Biochemist: The target is a Clostridioides phage protein: MNKIQKDKVDKYKNILKRLDNAEAYYNQLDDSKFKDIEKSSAYITLCNLIKEAGELYIELKEENIMVSRWN

The starting antibody Fv, numbered sequentially along each chain, is: VH: QVQLQESGPGLVKPSETLSLTCTVSGGSIREVRVYWTWIRQSPGKGLEWIGHITGLGSTYYNPSLKSRLTISIDTSKTQFSLKLSSVTAADTAIYYCVRDDLKDNKYIWGQGTMVTVSS VL: DIQMTQSPSSLSASVGDRVTITCQASQDNRLEFNWYQQKPGKAPKLLIYDASKLQTGVPSRFSGSGSGTDFTFTISSLQPEDIATYFCQHTSLDETAFGGGTKVEIK

Modelled complex:
């Protein structure tokens, strides 16, 4: 695995960690204490992270580098 | 606990559209790291992944079925569905809806529903 | 697309025998490889996930091993209730593939 591929793997793992944090934040938002916009924005952030992780996963898979989808 | 139940006609005529609905109970269909999945099983092809949809409506389809396949989600009814057009006898199978949890690599399976394609 | 080749397609063994089933993936498959048990009229039941991890509530006589392209499922001492068909599975973000299955019977 070359340096560019190693950097992609590291980026993928970082996105998964950010996704864990963003999901924990989203799940703790109380609708009675927060505006609908704040909860909708947290949800959009989650979906963007999932999309970015999925795109990297596919790039790595096509380079024959397998990473866990829930690591 | 999350439970899944398939529903739809058990008999479909050749060339028509197979339509199934999966009703999800005991949990949210908008979970962000879940694939709402269709899998079928037949004596000829065994277990075959059909495709899946996310809570946001993003879809991934088996290439062999893609041209005939639509998977959709209705978050207000807590349901996701399958439409397969132009069916033939080769589409006769038990159809399962499945919750694929991307965090723990665990599947929750519905009971399955038999669909027969016959005149 | 990943192709899964599972062997054998069927086997017959005695109670207490060691049973081994293999799957070969057409591409390197290191992390997302599962084994299922299916009894007639029932949905598949997950036994082993991530190649070697035992699902909660599954007896310890079931085990899995392997990495890359070659994966093995073992029943250390076959029991009468283990009569079933067993499947391997690879799953990823954009596809899932199953082995053809192995029907296990008691002699």
């Amino acid at each position: 695995m070359n340096k560019i591929q190693k950097d992609k793997v590291d980026k993928y793992k970082n996105i998964l960690k950010r996704l864990d944090n963003a999901e924990a934040y989203y799940n703790q938002l109380d609708d009675s204490k927060f505006k609908d916009i704040e909860k909708s924005s947290a949800y959009i952030t989650l979906c963007n992270l999932i999309k970015e992780a999925g795109e990297l996963y596919i790039e790595l898979k096509e380079e024959n580098i397998m990473v866990s989808r829930w690591n | 606990q999350v439970q899944l139940q398939e529903s739809g006609p058990g008999l479909v005529k050749p060339s028509e559209t197979l339509s199934l609905t999966c009703t999800v109970s005991g949990g949210s269909i908008r979970e962000v790291r879940v694939y709402w999945t269709w899998i079928r099983q037949s004596p000829g092809k065994g277990l075959e992944w059909i495709g899946h949809i996310t809570g946001l409506g993003s879809t991934y389809y088996n290439p062999s079925l893609k041209s005939r396949l639509t998977i959709s989600i209705d978050t207000s009814k807590t349901q996701f569905s399958l439409k397969l057009s132009s069916v033939t006898a080769a589409d006769t199978a038990i159809y399962y809806c499945v919750r694929d949890d991307l965090k723990d690599n665990k599947y929750i399976w519905g009971q399955g529903t038999m669909v027969t394609v016959s005149s | 697309d990943i192709q899964m080749t599972q062997s054998p397609s069927s086997l017959s063994a005695s109670v207490g025998d060691r049973v081994t089933i293999t799957c070969q993936a057409s591409q390197d498959n290191r992390l997302e490889f599962n084994w299922y048990q299916q009894k007639p009229g029932k949905a598949p039941k997950l036994l082993i996930y991530d190649a070697s991890k035992l699902q909660t509530g599954v007896p310890s006589r079931f085990s899995g091993s392997g990495s890359g392209t070659d994966f093995t499922f073992t029943i250390s001492s076959l029991q009468p209730e283990d009569i079933a068909t067993y499947f391997c599975q690879h799953t990823s973000l954009d596809e899932t593939a199953f082995g053809g299955g192995t029907k296990v019977e008691i002699k």

Where do they meet?

Structural biologist: The heavy-chain loops face the target's helices around Glu23, Tyr43 and Ile50, and the light-chain loops reach Tyr57, Ile58 and Lys61. Both touch its tail at Arg69 and Trp70. All structures and outcomes here come from computation, not experiment.

Biochemist: Heavy-chain Val32 rests against the target's Glu23, Tyr43, Leu46 and Ile50. Does V32I lose affinity?

Structural biologist: No, predicted affinity is preserved. Isoleucine touches the same residues, so its extra carbon apparently adds little. The starting design stays the incumbent, our best so far.

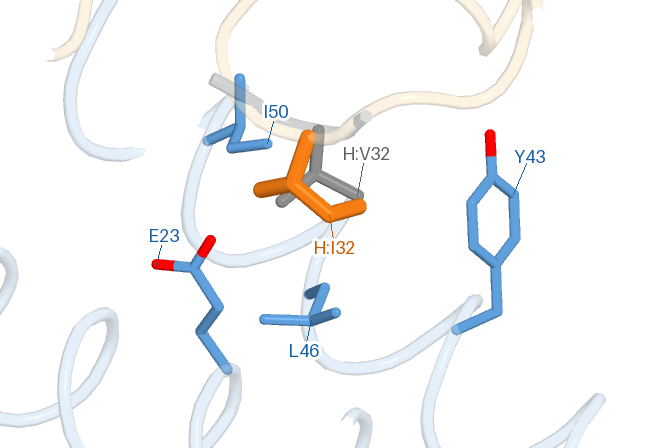
Heavy-chain V32I, old side chain gray and new orange, with target Glu23, Tyr43, Leu46 and Ile50 in blue. Dashes in these pictures mark polar contacts in a single prediction; a bond that most other predictions lack is treated as absent in the text.

Biochemist: Light-chain Ser92 touches target Tyr57 and hydrogen-bonds to Lys61 and, through its backbone, Arg69. After S92M, is binding more or less avid?

Structural biologist: More avid, the model suggests, so we keep it. Methionine trades those contacts for packing against Lys61 and Met66, where a long nonpolar chain probably buries more surface.

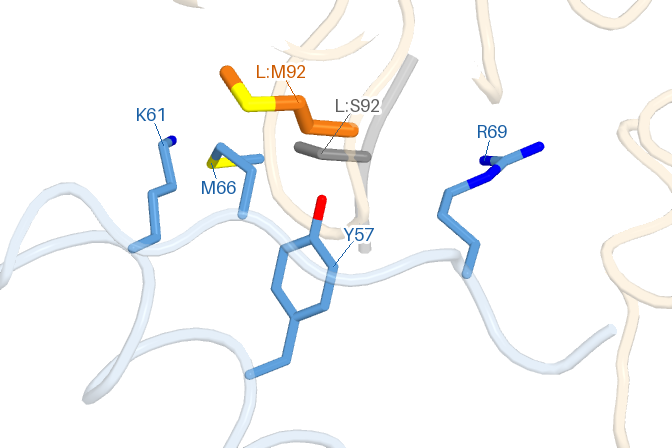
Light-chain S92M with target Tyr57, Lys61, Met66 and Arg69.

Biochemist: Light-chain Asp94 contacts target Ile58 and forms a salt bridge with Lys61. Is D94E an upgrade?

Structural biologist: No, a predicted downgrade. The charge is conserved, so length may matter, but the modelled pose is too uncertain to tell.

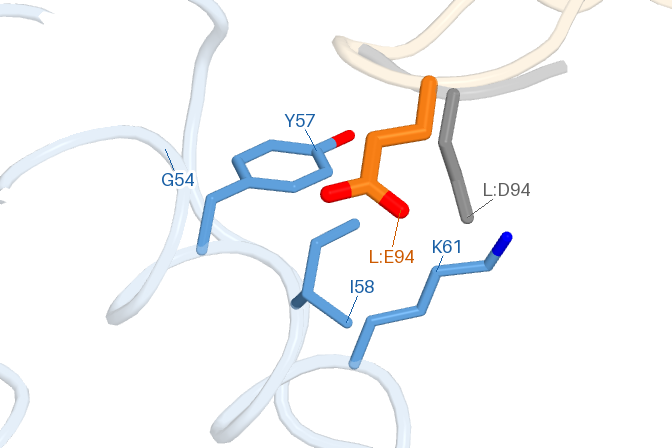
Light-chain D94E, laid onto the earlier pose, with target Ile58 and Lys61.

Biochemist: Heavy-chain Ser58 has no steady partner, and light-chain Thr91 lies against target Arg69. Would you keep S58N/T91L or drop it?

Structural biologist: Keep it; predicted binding improves. Asn58 also lacks a partner, while Leu91 stays against Arg69, perhaps covering its aliphatic stem better. Neither mutation can be credited alone.

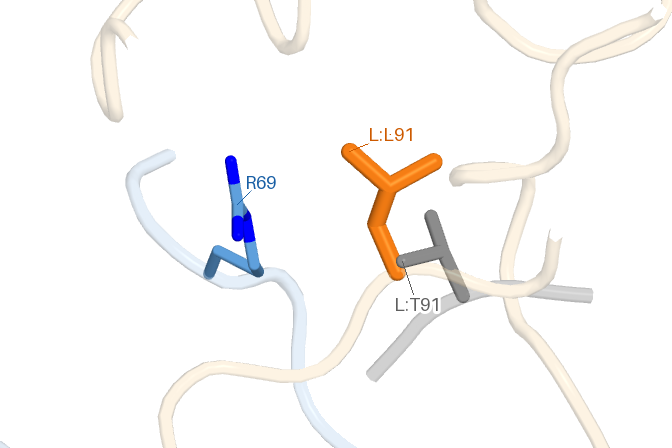
Light-chain T91L with target Arg69.

Biochemist: Back to light-chain Asp94, beside target Ile58 and Lys61. Does D94Y lose affinity?

Structural biologist: Yes, the prediction is weaker binding. Tyrosine only grazes target Gly54, and light-chain Leu93 loses its backbone hydrogen bond to Tyr57. The bulky neutral ring probably cannot replace a compact charge partner.

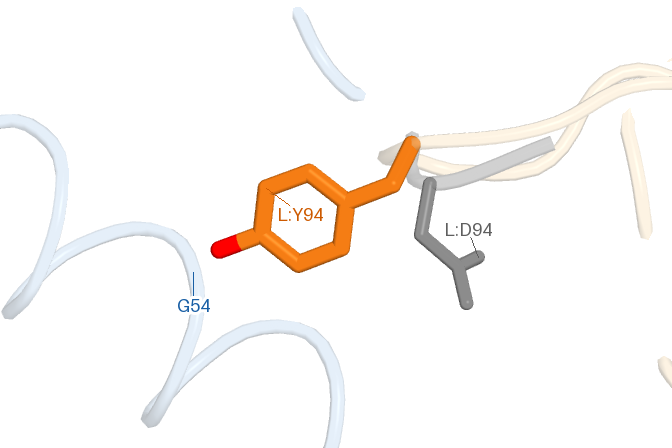
Light-chain D94Y near target Gly54, with the old binder laid onto the new pose.

Biochemist: Heavy-chain Arg30 touches target Tyr43, with a backbone hydrogen bond, and heavy-chain Asn105 hydrogen-bonds to Arg69. Is binding more or less avid after R30L/N105E?

Structural biologist: Apparently neither; computed binding looks unchanged, and the incumbent stands. Leu30 retains both Tyr43 interactions, while Glu105 finds no steady partner. Packing gained elsewhere might offset the lost bond.

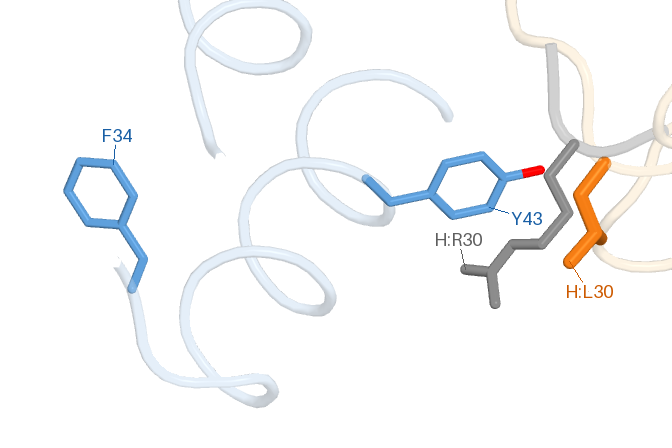
Heavy-chain R30L with target Phe34 and Tyr43.

Biochemist: Is heavy-chain R30Y, at that same Tyr43 contact, an upgrade?

Structural biologist: No, more of a predicted sidegrade, so arginine stays. Tyrosine keeps the packing without the backbone bond, suggesting a tolerant position.

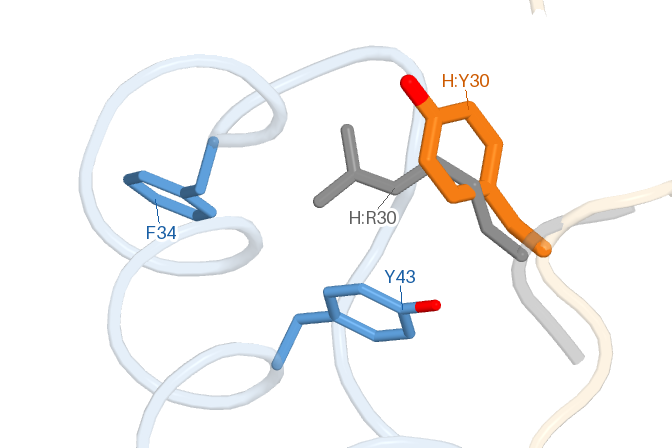
Heavy-chain R30Y with target Phe34 and Tyr43.

Biochemist: Heavy-chain Arg33 forms salt bridges with target Asp20 and Glu23 and hydrogen-bonds to Leu19's backbone. Keep R33Q or drop it?

Structural biologist: Keep it; modelled binding improves. Glutamine gives up those interactions and settles against target Trp70, as does heavy-chain Lys103. Packing around that ring may be worth more than salt bridges that compete with water.

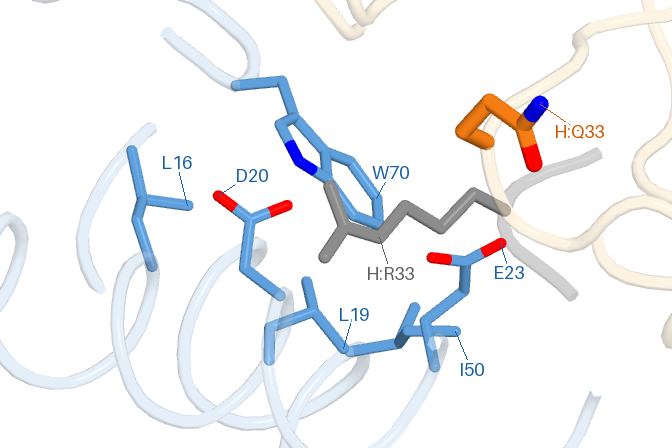
Heavy-chain R33Q with target Asp20, Glu23 and Trp70.

Biochemist: Heavy-chain Lys103 pairs with target Glu23 and leans on Trp70. Does K103I lose affinity?

Structural biologist: Yes, predicted affinity falls sharply. Isoleucine still touches Trp70 but cannot form the salt bridge. With heavy-chain Arg33 already gone, Glu23 probably depends on this lysine.

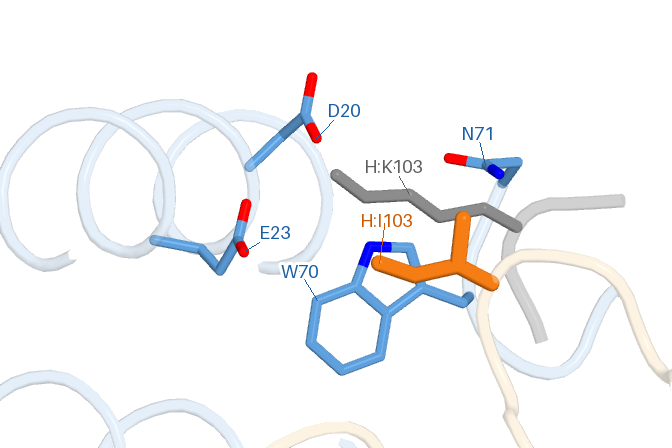
Heavy-chain K103I with target Glu23 and Trp70.

Biochemist: Light-chain Asn29 touches target Met66. Does N29M bind more or less avidly?

Structural biologist: Neither, by prediction, so asparagine stays. Methionine makes no lasting contact, which suggests the original one contributes little.

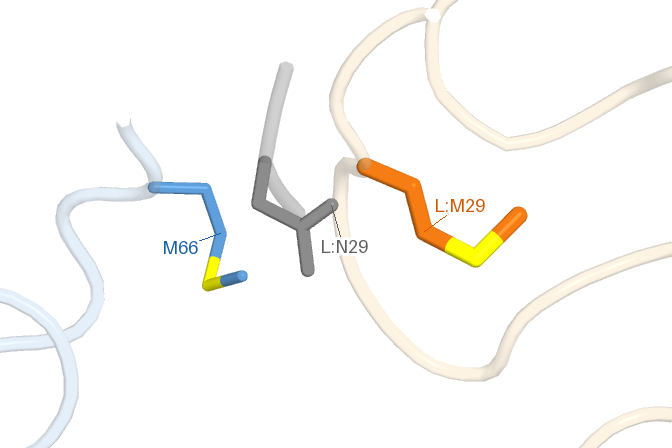
Light-chain N29M with target Met66.

Biochemist: Heavy-chain Leu56 sits against target Tyr43. Is L56M an upgrade?

Structural biologist: No, a computed downgrade, although methionine reaches both Tyr43 and Cys47. Heavy-chain Gln33 and Lys103 lose Trp70, and heavy-chain Leu102 loses Arg69, so the cost may lie at the target's tail.

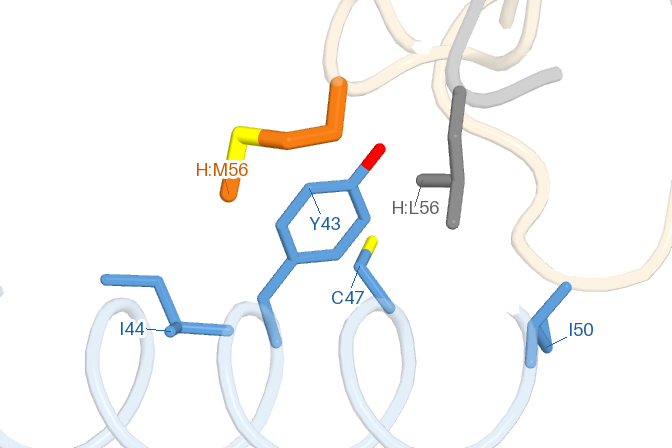
Heavy-chain L56M with target Tyr43 and Cys47.

Biochemist: Heavy-chain Lys103 holds target Glu23 and Trp70, while light-chain Leu93 packs against Tyr57 with a backbone hydrogen bond. Keep K103F/L93H or drop it?

Structural biologist: Drop it; predicted binding suffers badly, and no reliable pose emerges. Losing the lysine's charge is a plausible cause, but histidine could share the blame.

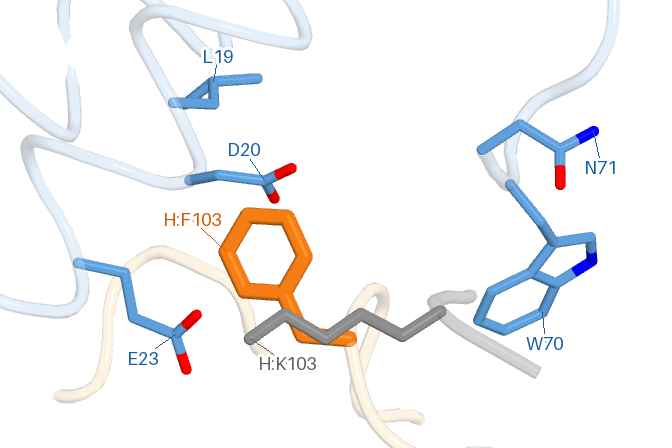
Heavy-chain K103F with target Glu23 and Trp70.

Biochemist: Heavy-chain Asn105 hydrogen-bonds to target Arg69. Does N105D lose affinity?

Structural biologist: Yes, in the model. Aspartate, like glutamate earlier, makes no steady contact. Arg69 already pairs with heavy-chain Asp100 in the starting design, so another acid may be poorly placed.

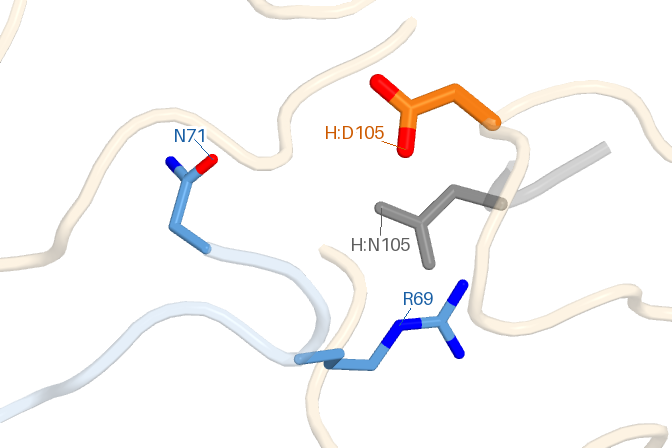
Heavy-chain N105D with target Arg69 and Asn71.

Biochemist: Heavy-chain Leu56 touches target Tyr43, and heavy-chain Leu102 touches Arg69 and Trp70. After L56S/L102I, is binding more or less avid?

Structural biologist: More avid, it is predicted, and both carry forward. Ser56 just brushes Cys47, Ile102 keeps both partners, and heavy-chain Arg30 and Val32 regain Tyr43. Serine may make room, or isoleucine may fit better; the pair cannot tell us which.

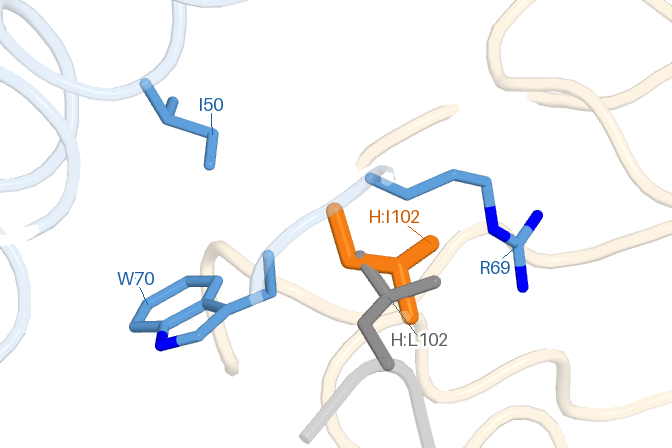
Heavy-chain L102I with target Arg69 and Trp70.

Biochemist: Heavy-chain Gln33 rests on target Trp70. Is the reversion Q33R an upgrade?

Structural biologist: No, a predicted downgrade. The salt bridges to Asp20 and Glu23 return, but Trp70 loses both this residue and heavy-chain Ile102. Again, packing at the tail seems to matter more.

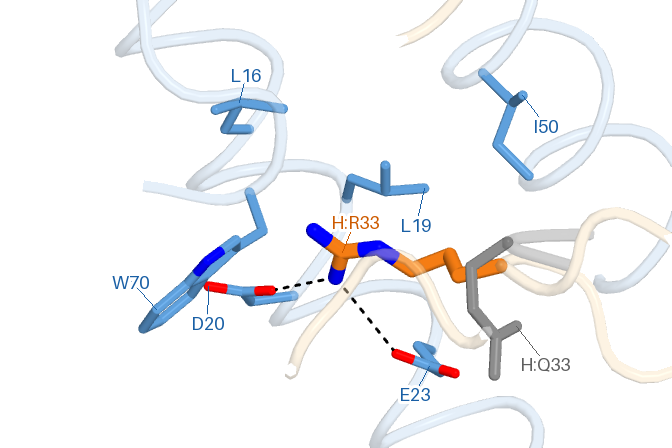
Heavy-chain Q33R with target Asp20, Glu23 and Trp70.

Biochemist: Heavy-chain Thr54 makes no steady target contact. Keep T54N or drop it?

Structural biologist: Keep it; computed binding improves. Asparagine only skims target Ile50, but heavy-chain Gln33 gains a hydrogen bond to Glu23, while heavy-chain Ser56 and Tyr60 pack against Cys47 and Ile58. The benefit is probably indirect, through loop positioning.

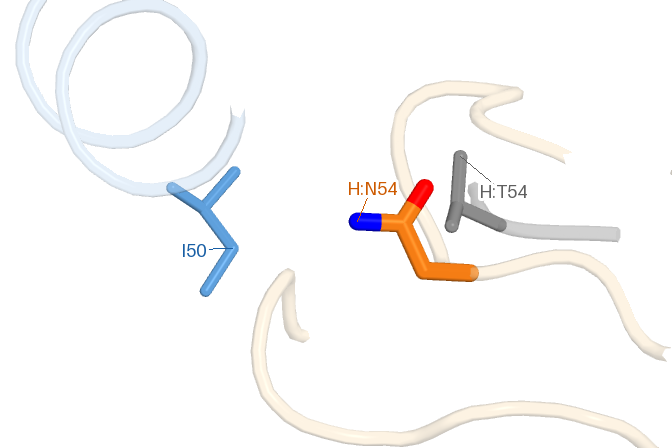
Heavy-chain T54N with target Ile50.

Biochemist: Light-chain Leu93 covers target Gly54 and Tyr57, with a backbone hydrogen bond to the latter. Does L93E lose affinity?

Structural biologist: Yes, the predicted loss is large. Glutamate keeps the Tyr57 interactions but loses Gly54. Placing a charge on this nonpolar patch likely costs a great deal in shed water.

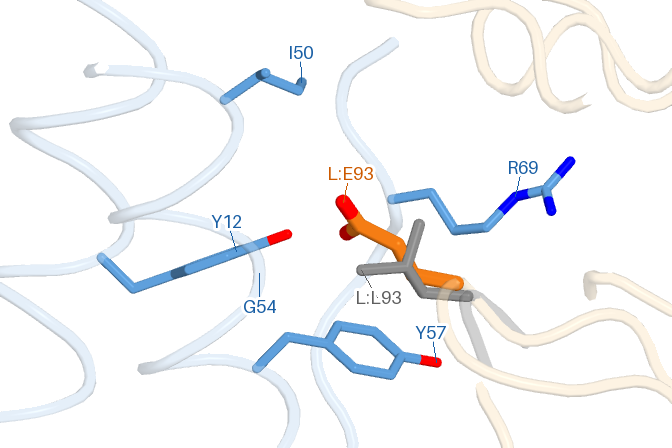
Light-chain L93E with target Gly54 and Tyr57.

Biochemist: Heavy-chain Ile102 contacts target Arg69 and Trp70, and light-chain Asp94 contacts Ile58 and Lys61. Is binding more or less avid after I102K/D94A?

Structural biologist: Far less avid, by prediction, with no dependable pose. Lysine may repel Arg69, and alanine cannot pair with Lys61; either or both could be responsible.

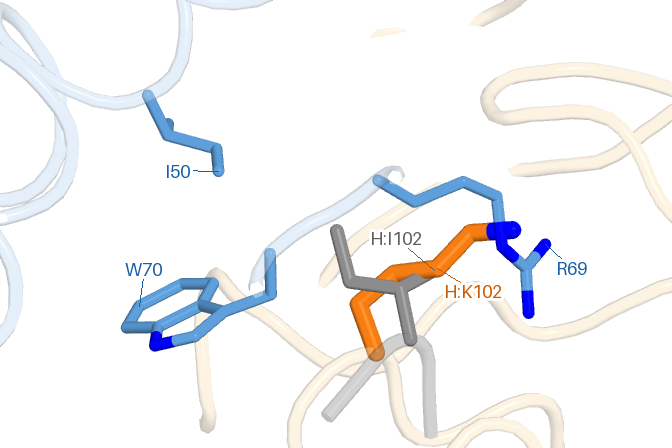
Heavy-chain I102K, laid onto the earlier pose, with target Arg69 and Trp70.

Biochemist: Which design comes out best?

Structural biologist: The one with heavy-chain R33Q/T54N/L56S/S58N/L102I and light-chain T91L/S92M. It is predicted to bind far better than the start, with a confidently modelled interface: VH: QVQLQESGPGLVKPSETLSLTCTVSGGSIREVQVYWTWIRQSPGKGLEWIGHINGSGNTYYNPSLKSRLTISIDTSKTQFSLKLSSVTAADTAIYYCVRDDIKDNKYIWGQGTMVTVSS VL: DIQMTQSPSSLSASVGDRVTITCQASQDNRLEFNWYQQKPGKAPKLLIYDASKLQTGVPSRFSGSGSGTDFTFTISSLQPEDIATYFCQHLMLDETAFGGGTKVEIK

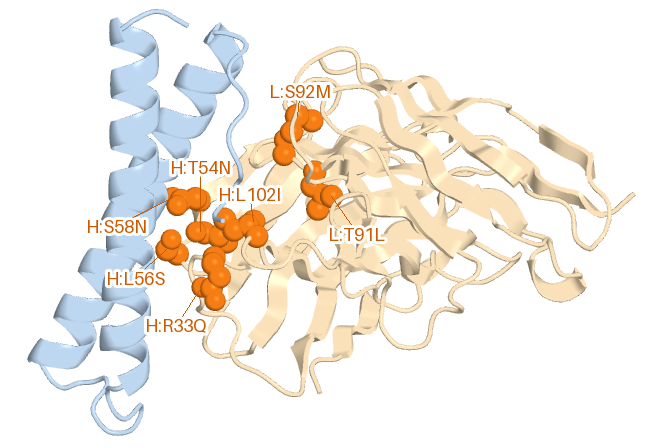
The final complex, target pale blue and binder pale orange, with changed side chains as orange spheres.

Biochemist: So what does this target want?

Structural biologist: The predictions favor nonpolar packing framed by a few well-placed charges. In the heavy chain, that means lysine at 103 for target Glu23, neutral glutamine at 33 against Trp70, and small polar asparagine at 54. Aliphatic residues at heavy-chain 32 and 102 cover the Ile50 patch and the tail. Target Arg69 is held by heavy-chain Asp100 and Asn105 and light-chain Glu32.

In the light chain, they favor methionine at 92 for target Met66, leucine at 93 over Gly54 and Tyr57, and a short acid at 94, which joins Glu95 in pairing with Lys61.

They argue against removing the charge at heavy-chain 103, putting arginine at heavy-chain 33, methionine at 56 or aspartate at 105, placing an acid at light-chain 93, or enlarging light-chain 94.